# Side-chain recognition between a nanobody and a Pseudomonas DUF2388 protein

The target was a DUF2388 domain-containing protein from Pseudomonas: MITVDGMSDISGLKKRVYSVEEIEASRYYLASDGMLQAAYFTSALQRFRQESPDSELNDLAVAALISSQ

The starting nanobody, numbered sequentially along its chain, was: QVQLQESGGGLVQPGGSLRLSCAASGFTFSNYWMSWVRQAPEKGLEWVSTIEENGNYTYYKDSVKGRFTVSRDNAKNTLYLQMNSLKPEDAAQYYCARINLSYLRYDRGGIDLRGQGTQVTVSS

Computed backbone of the complex, before any changes:
């Protein structure tokens, strides 16, 4: 699990935990330079964007963040 | 000058084998993830395999797992792809690619260098 500095709880939202499948899909997204986007990464990315709407990380950087757990 | 030069392509029969090489120069090869990507006529670029800087982790597209092996020799600044059990669907121009992870936060990461490619043809 990774918690990124600057992220905050938004009015009772629970902190997220990425599943093993999401972490693995994020690793493959990173390794393929975004050419292989499995559904688990799409789901993890969507959740990241909902929970961190002000983040300036691009999709590859998000994958790197998730995959480092 | 920064370069990647692929070699080792050719014509093989289905079930045959080829070993591709990619010679790197002008940069510190051992600092980078390296990838093989391929492009068949009238198709987009397709990711094949990636190897991390020390060779400890490798990644493969599902359709090539068990048939292809990516490796690197950092002392020779060379990336390899051993291709066994080749199928007609593997026919493509194969490119060696450098992946830059240092600047992902600044929208400058990913593949930042590719070679000219080497042609793999699989004929029945």
């Amino acid at each position: 699990m990774i918690t990124v500095d600057g992220m905050s709880d938004i009015s009772g939202l629970k902190k997220r935990v990425y599943s093993v499948e999401e972490i693995e899909a994020s690793r493959y997204y990173l390794a393929s330079d975004g050419m292989l986007q499995a559904a688990y990464f799409t789901s993890a990315l969507q959740r990241f964007r909902q929970e961190s709407p002000d983040s300036e990380l691009n999709d590859l950087a998000v994958a790197a963040l998730i995959s480092s757990q | 000058q920064v370069q990647l030069q692929e070699s080792g392509g050719g014509l093989v029969q289905p079930g045959g084998s080829l070993r591709l090489s990619c010679a790197a120069s002008g940069f510190t090869f051992s600092n980078y993830w390296m990838s093989w990507v391929r492009q068949a006529p009238e198709k987009g670029l397709e990711w094949v395999s990636t190897i991390e800087e020390n060779g400890n982790y490798t990644y493969y597209k599902d359709s090539v797992k068990g048939r292809f092996t990516v490796s690197r020799d950092n002392a020779k600044n060379t990336l390899y792809l051993q291709m066994n059990s080749l199928k007609p669907e593997d026919a493509a121009q194969y490119y060696c690619a450098r992946i830059n992870l240092s600047y992902l936060r600044y929208d400058r990461g990913g593949i930042d260098l590719r070679g000219q490619g080497t042609q793999v043809t699989v004929s029945s």

All structures and binding effects described here were computed rather than measured, and they may be mistaken.

## The CDR2 and CDR3 contacts

The first step changed Y to V at position 59, in the binder's CDR2, where the tyrosine lay against R27, Y28 and A31 of a target helix. The change was a predicted loss for binding. The variant could not be placed reliably on the target, suggesting that a short, branched side chain was a poor substitute for the broad ring.

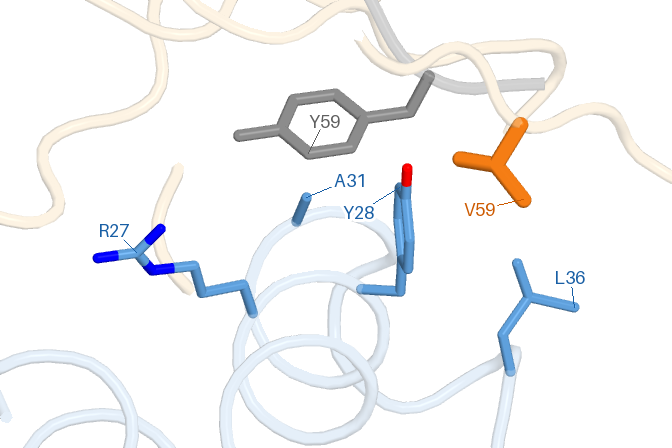
Y to V at position 59 near target R27, Y28, A31 and L36, with the old side chain gray, the new one orange and target residues blue. Throughout, dashed lines are the polar contacts of just the one model drawn; the text counts only contacts that most of the models share.

The next step, again from the starting design, changed D to L at position 107 in CDR3, where the aspartate hydrogen-bonded to target N58. Modeling suggested that the binder lost affinity. No dependable bound arrangement emerged, but leucine may have put nonpolar bulk beside a polar amide with no way to bond to it.

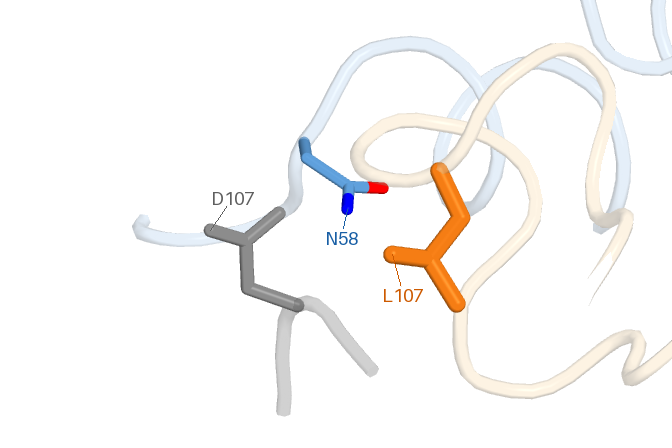
D to L at position 107, laid onto the earlier pose beside target N58.

T to Y at position 50 was then paired with I to F at position 111. The threonine touched target A31 and hydrogen-bonded to its backbone, while the isoleucine rested on target D33 and bonded to it through its own main chain. Were the binder to take on both changes, the expected result would be a loss of binding. The new contacts were uncertain, and either ring might have crowded its site.

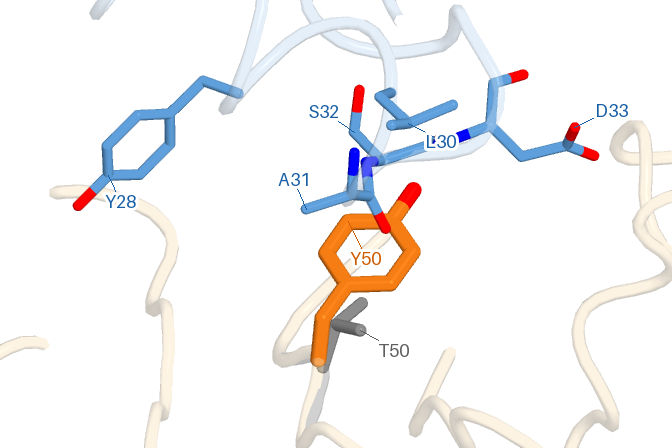
T to Y at position 50, overlaid on the earlier pose near target Y28 and L30 through D33.

The same sites, facing target A31 and D33, next received T to I at position 50 and I to N at position 111. The prediction for this pair was, in sum, a setback, and the starting design remained the running best. With no trustworthy complex to inspect, the missing threonine hydroxyl and the reduced nonpolar surface at 111 were both plausible causes.

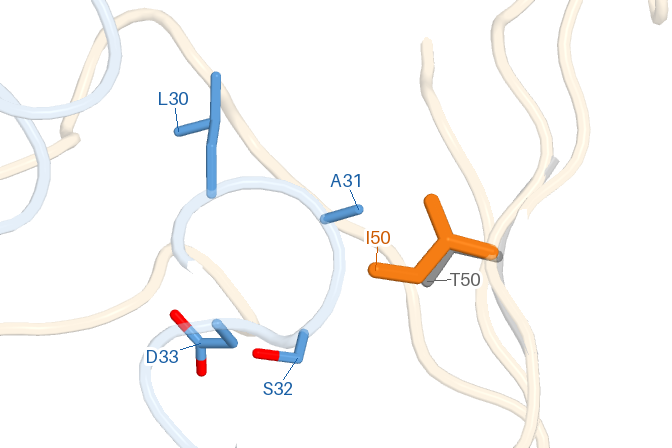
T to I at position 50, overlaid on the earlier pose near target L30, A31, S32 and D33.

Within CDR3, S to R at position 102 came with D to G at position 107. The serine had no persistent target contact, and the aspartate held its hydrogen bond to target N58. The thing to know about this pair is that it was predicted to strengthen the interaction greatly, and it became the running best.

Binder R102 found no steady partner, G107 only grazed target N58, and binder R105 lost its packing against target L57, so the contacts did not explain the gain. Glycine may have let the loop adopt a more favorable shape, or the more positive charge may have suited an acidic target. Neither change was tested alone.

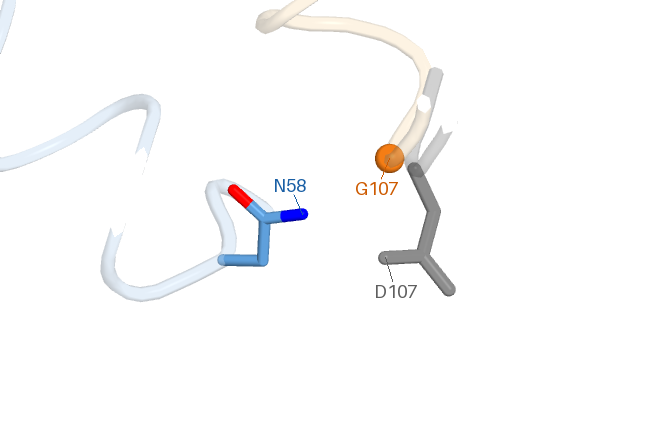
D to G at position 107 beside target N58.

## The aromatic residues facing the target helix

Working from this new running best, the following step changed W to V at position 33 in CDR1, where the indole covered target L30 and A31. This was a large predicted loss for binding. The model gave no clear placement, probably because valine could not span the nonpolar patch that tryptophan had covered.

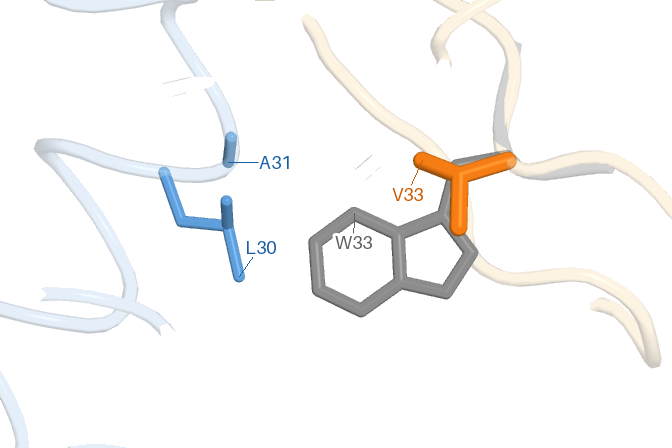
W to V at position 33, superimposed on the earlier pose with target L30 and A31.

Y to D at position 59 replaced the ring lying across target R27, Y28 and A31. Modeling suggested that the binder lost much of its affinity. Although aspartate could in principle pair with the target's arginine, no convincing complex formed, and charge appeared unable to make up for the lost packing surface.

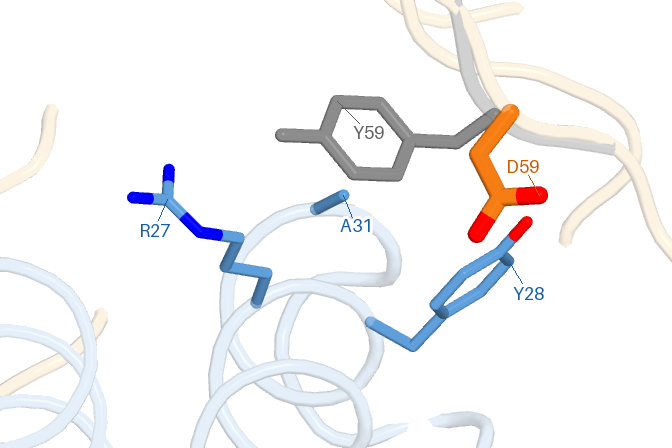
Y to D at position 59, superimposed on the earlier pose with target R27, Y28 and A31.

## The edges of the site near target N58 and R27

R to Y at position 105 was combined with G to Y at position 107. The arginine only brushed target L57 and A61, as the glycine did target N58. Were the binder to adopt both tyrosines, the computed result would be a severe loss of binding. Their contacts could not be established, but the rings may have crowded the loop or altered its shape.

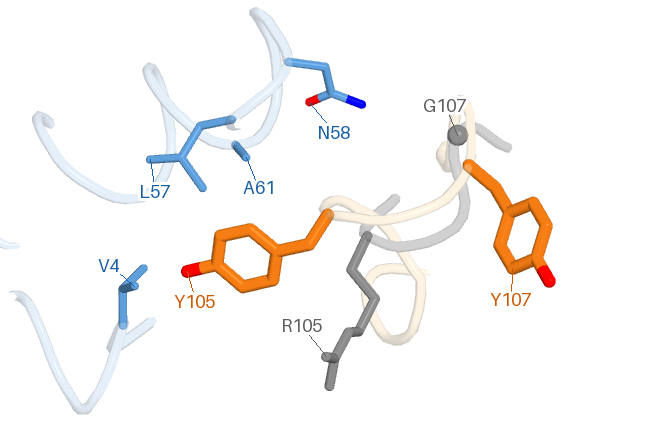
R to Y at position 105 and G to Y at position 107, with target V4, L57, N58 and A61.

Another step joined E to F at position 52 with G to S at position 107, replacing residues in light contact with target R27 and N58, respectively. The predicted verdict was a major setback. The binding geometry was unresolved. Removing an acid near the target's arginine could have been costly, as could giving up glycine's backbone freedom.

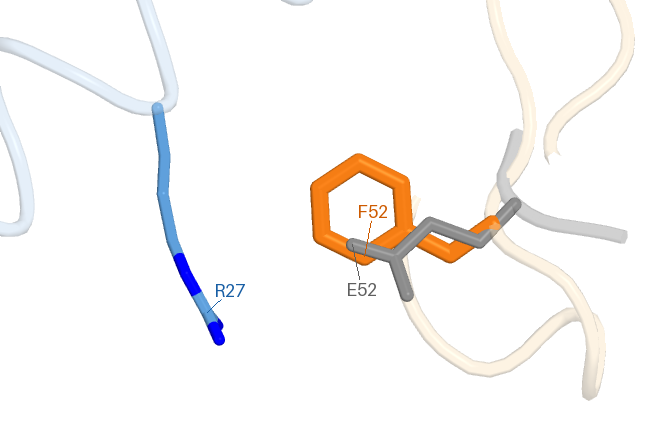
E to F at position 52 beside target R27.

## The surfaces around target A31 and A61

Y to A at position 59 trimmed the side chain that met target R27, Y28 and A31 to a methyl group. The main point about this change is that it sharply weakened the modeled interaction. As with valine and aspartate, no reliable pose was found, which pointed to a need for the ring itself.

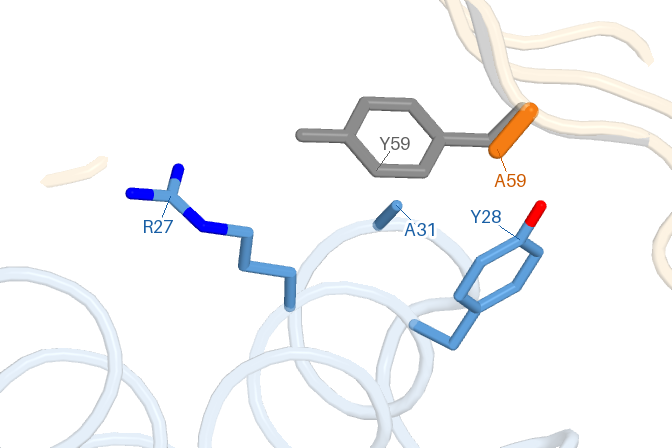
Y to A at position 59, laid onto the earlier pose with target R27, Y28 and A31.

Y to F at position 59, facing the same target residues, was then tried with L to V at position 104, whose leucine rested on target L60 and A61. The pair was a predicted loss for binding. Phenylalanine kept the tyrosine's packing partners, whereas valine retained target L60 but lost A61. The shorter reach at 104 was a likely cause, although a role for the tyrosine hydroxyl could not be excluded.

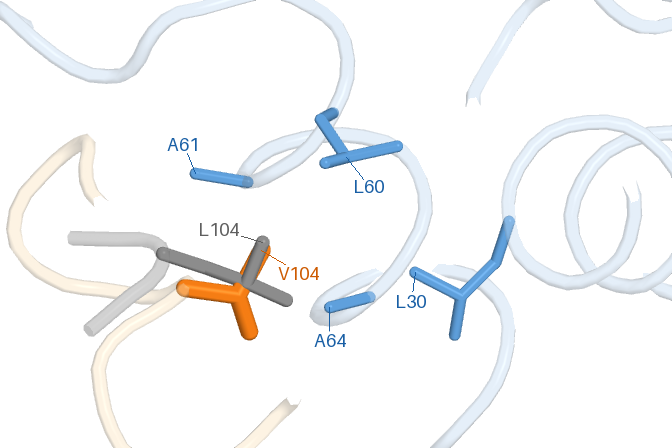
L to V at position 104 among target L30, L60, A61 and A64.

T to F at position 50 came alone, replacing the threonine that touched target A31 and bonded to its backbone. In the model, the binder lost a great deal of affinity. No credible complex resulted, just as with tyrosine and isoleucine here. All were larger than threonine and lacked its short-reaching hydroxyl, suggesting a tight site suited to a small hydrogen-bonding group.

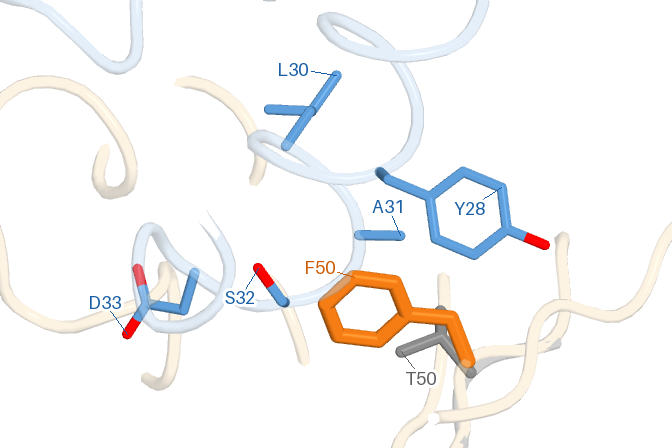
T to F at position 50, overlaid on the earlier pose near target Y28 and L30 through D33.

## The helix end and loop, from target L30 to L36

E to D at position 52 accompanied I to H at position 111. The glutamate skimmed target R27, and the isoleucine lay against target D33 with a main-chain hydrogen bond. Were the binder to carry both, weaker binding would be expected.

Histidine preserved both kinds of contact with target D33, but the aspartate had no lasting partner, and binder W47 lost its packing against target L36. The shorter acid or a small shift of the framework might have been responsible.

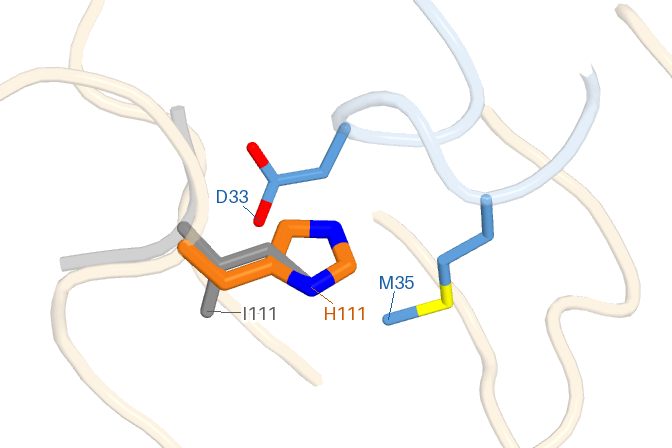
I to H at position 111 beside target D33 and M35.

S to Y at position 35 was next made with I to Y at position 111. The serine made only glancing contact with target A31, while the isoleucine packed against and bonded to target D33. In sum, the pair was a large predicted setback.

Binder Y35 touched target A31 and hydrogen-bonded to the backbone of L30, while binder W33 and I99 gained packing against target R27 and L30, respectively. However, binder Y111 lay on target D33 without the main-chain bond, framework residues L45 and W47 both lost target M35, and W47 also lost target Y28. The added bulk may have tilted the binder, making new contacts at the expense of more valuable ones.

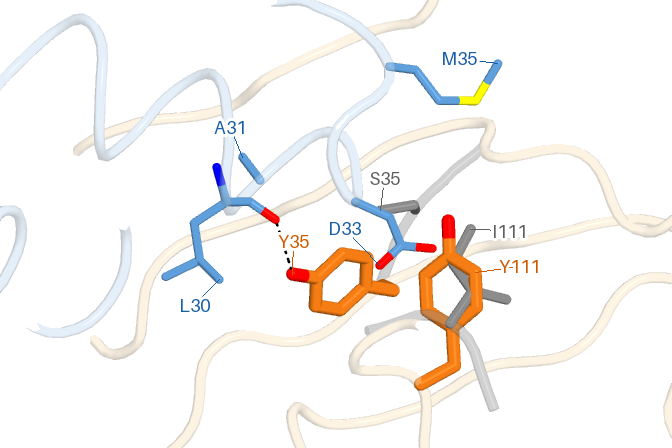
S to Y at position 35 and I to Y at position 111, with target L30, A31, D33 and M35.

W to G at position 33 was coupled with L to V at position 101. Both original residues pressed on target L30, and the tryptophan also covered A31. The essential finding was a greatly weakened predicted interaction, so the running best still carried only R102 and G107 as changes. The variant had no well-defined position on the target, plausibly because too little nonpolar surface remained to enclose target L30.

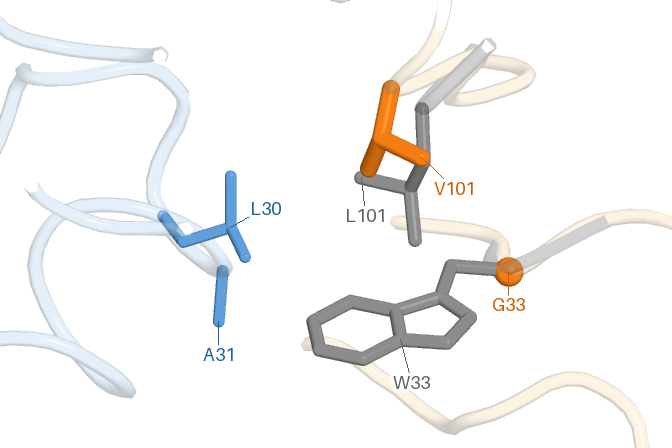
W to G at position 33 and L to V at position 101, laid onto the earlier pose with target L30 and A31.

I to F at position 99 altered a CDR3 residue that only just reached target L30 and A31. This change was a predicted gain for binding and was carried forward. Phenylalanine packed against target L30 and D33, although binder W47 lost its packing against target L36. The ring probably filled space that isoleucine had left open, outweighing that loss.

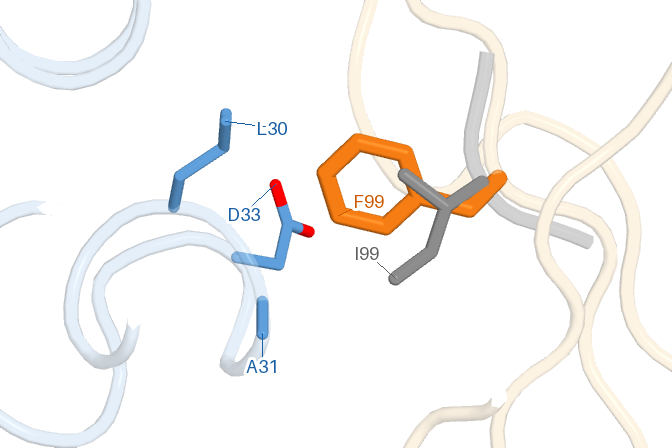
I to F at position 99 beside target L30, A31 and D33.

## The whole interface

The best design overall combined I to F at position 99, S to R at position 102 and D to G at position 107. Its interface was modeled with confidence, and it was predicted to bind far better than the starting nanobody.

Its sequence was: QVQLQESGGGLVQPGGSLRLSCAASGFTFSNYWMSWVRQAPEKGLEWVSTIEENGNYTYYKDSVKGRFTVSRDNAKNTLYLQMNSLKPEDAAQYYCARFNLRYLRYGRGGIDLRGQGTQVTVSS

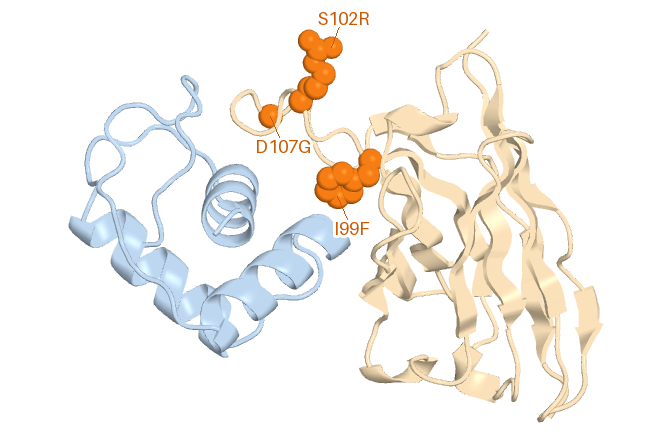
The whole final complex, with the target pale blue, the binder pale orange and the side chains that differ from the start as orange spheres.

The predictions favored a binder that surrounded the target helix at R27, Y28, L30 and A31 with broad nonpolar side chains: tryptophan at 33, an aromatic ring at 59, phenylalanine at 99 and leucine at 101. Among these, the small binder T50 supplied a hydrogen bond to the target backbone. Framework L45 and W47, never varied, covered target M35, with W47 also gripping the helix. Binder I111 held target D33, and binder L104 reached target L60 and A61 while its backbone bonded to N58.

In CDR3, the predictions also favored glycine at 107 together with arginine at 102. They disfavored small replacements at 33 or 59, larger residues at 50, leucine at 107, and paired tyrosines at 105 and 107 or at 35 and 111. A new ring was favored only at 99, where it tightened a loose contact and left most of the surrounding interface in place.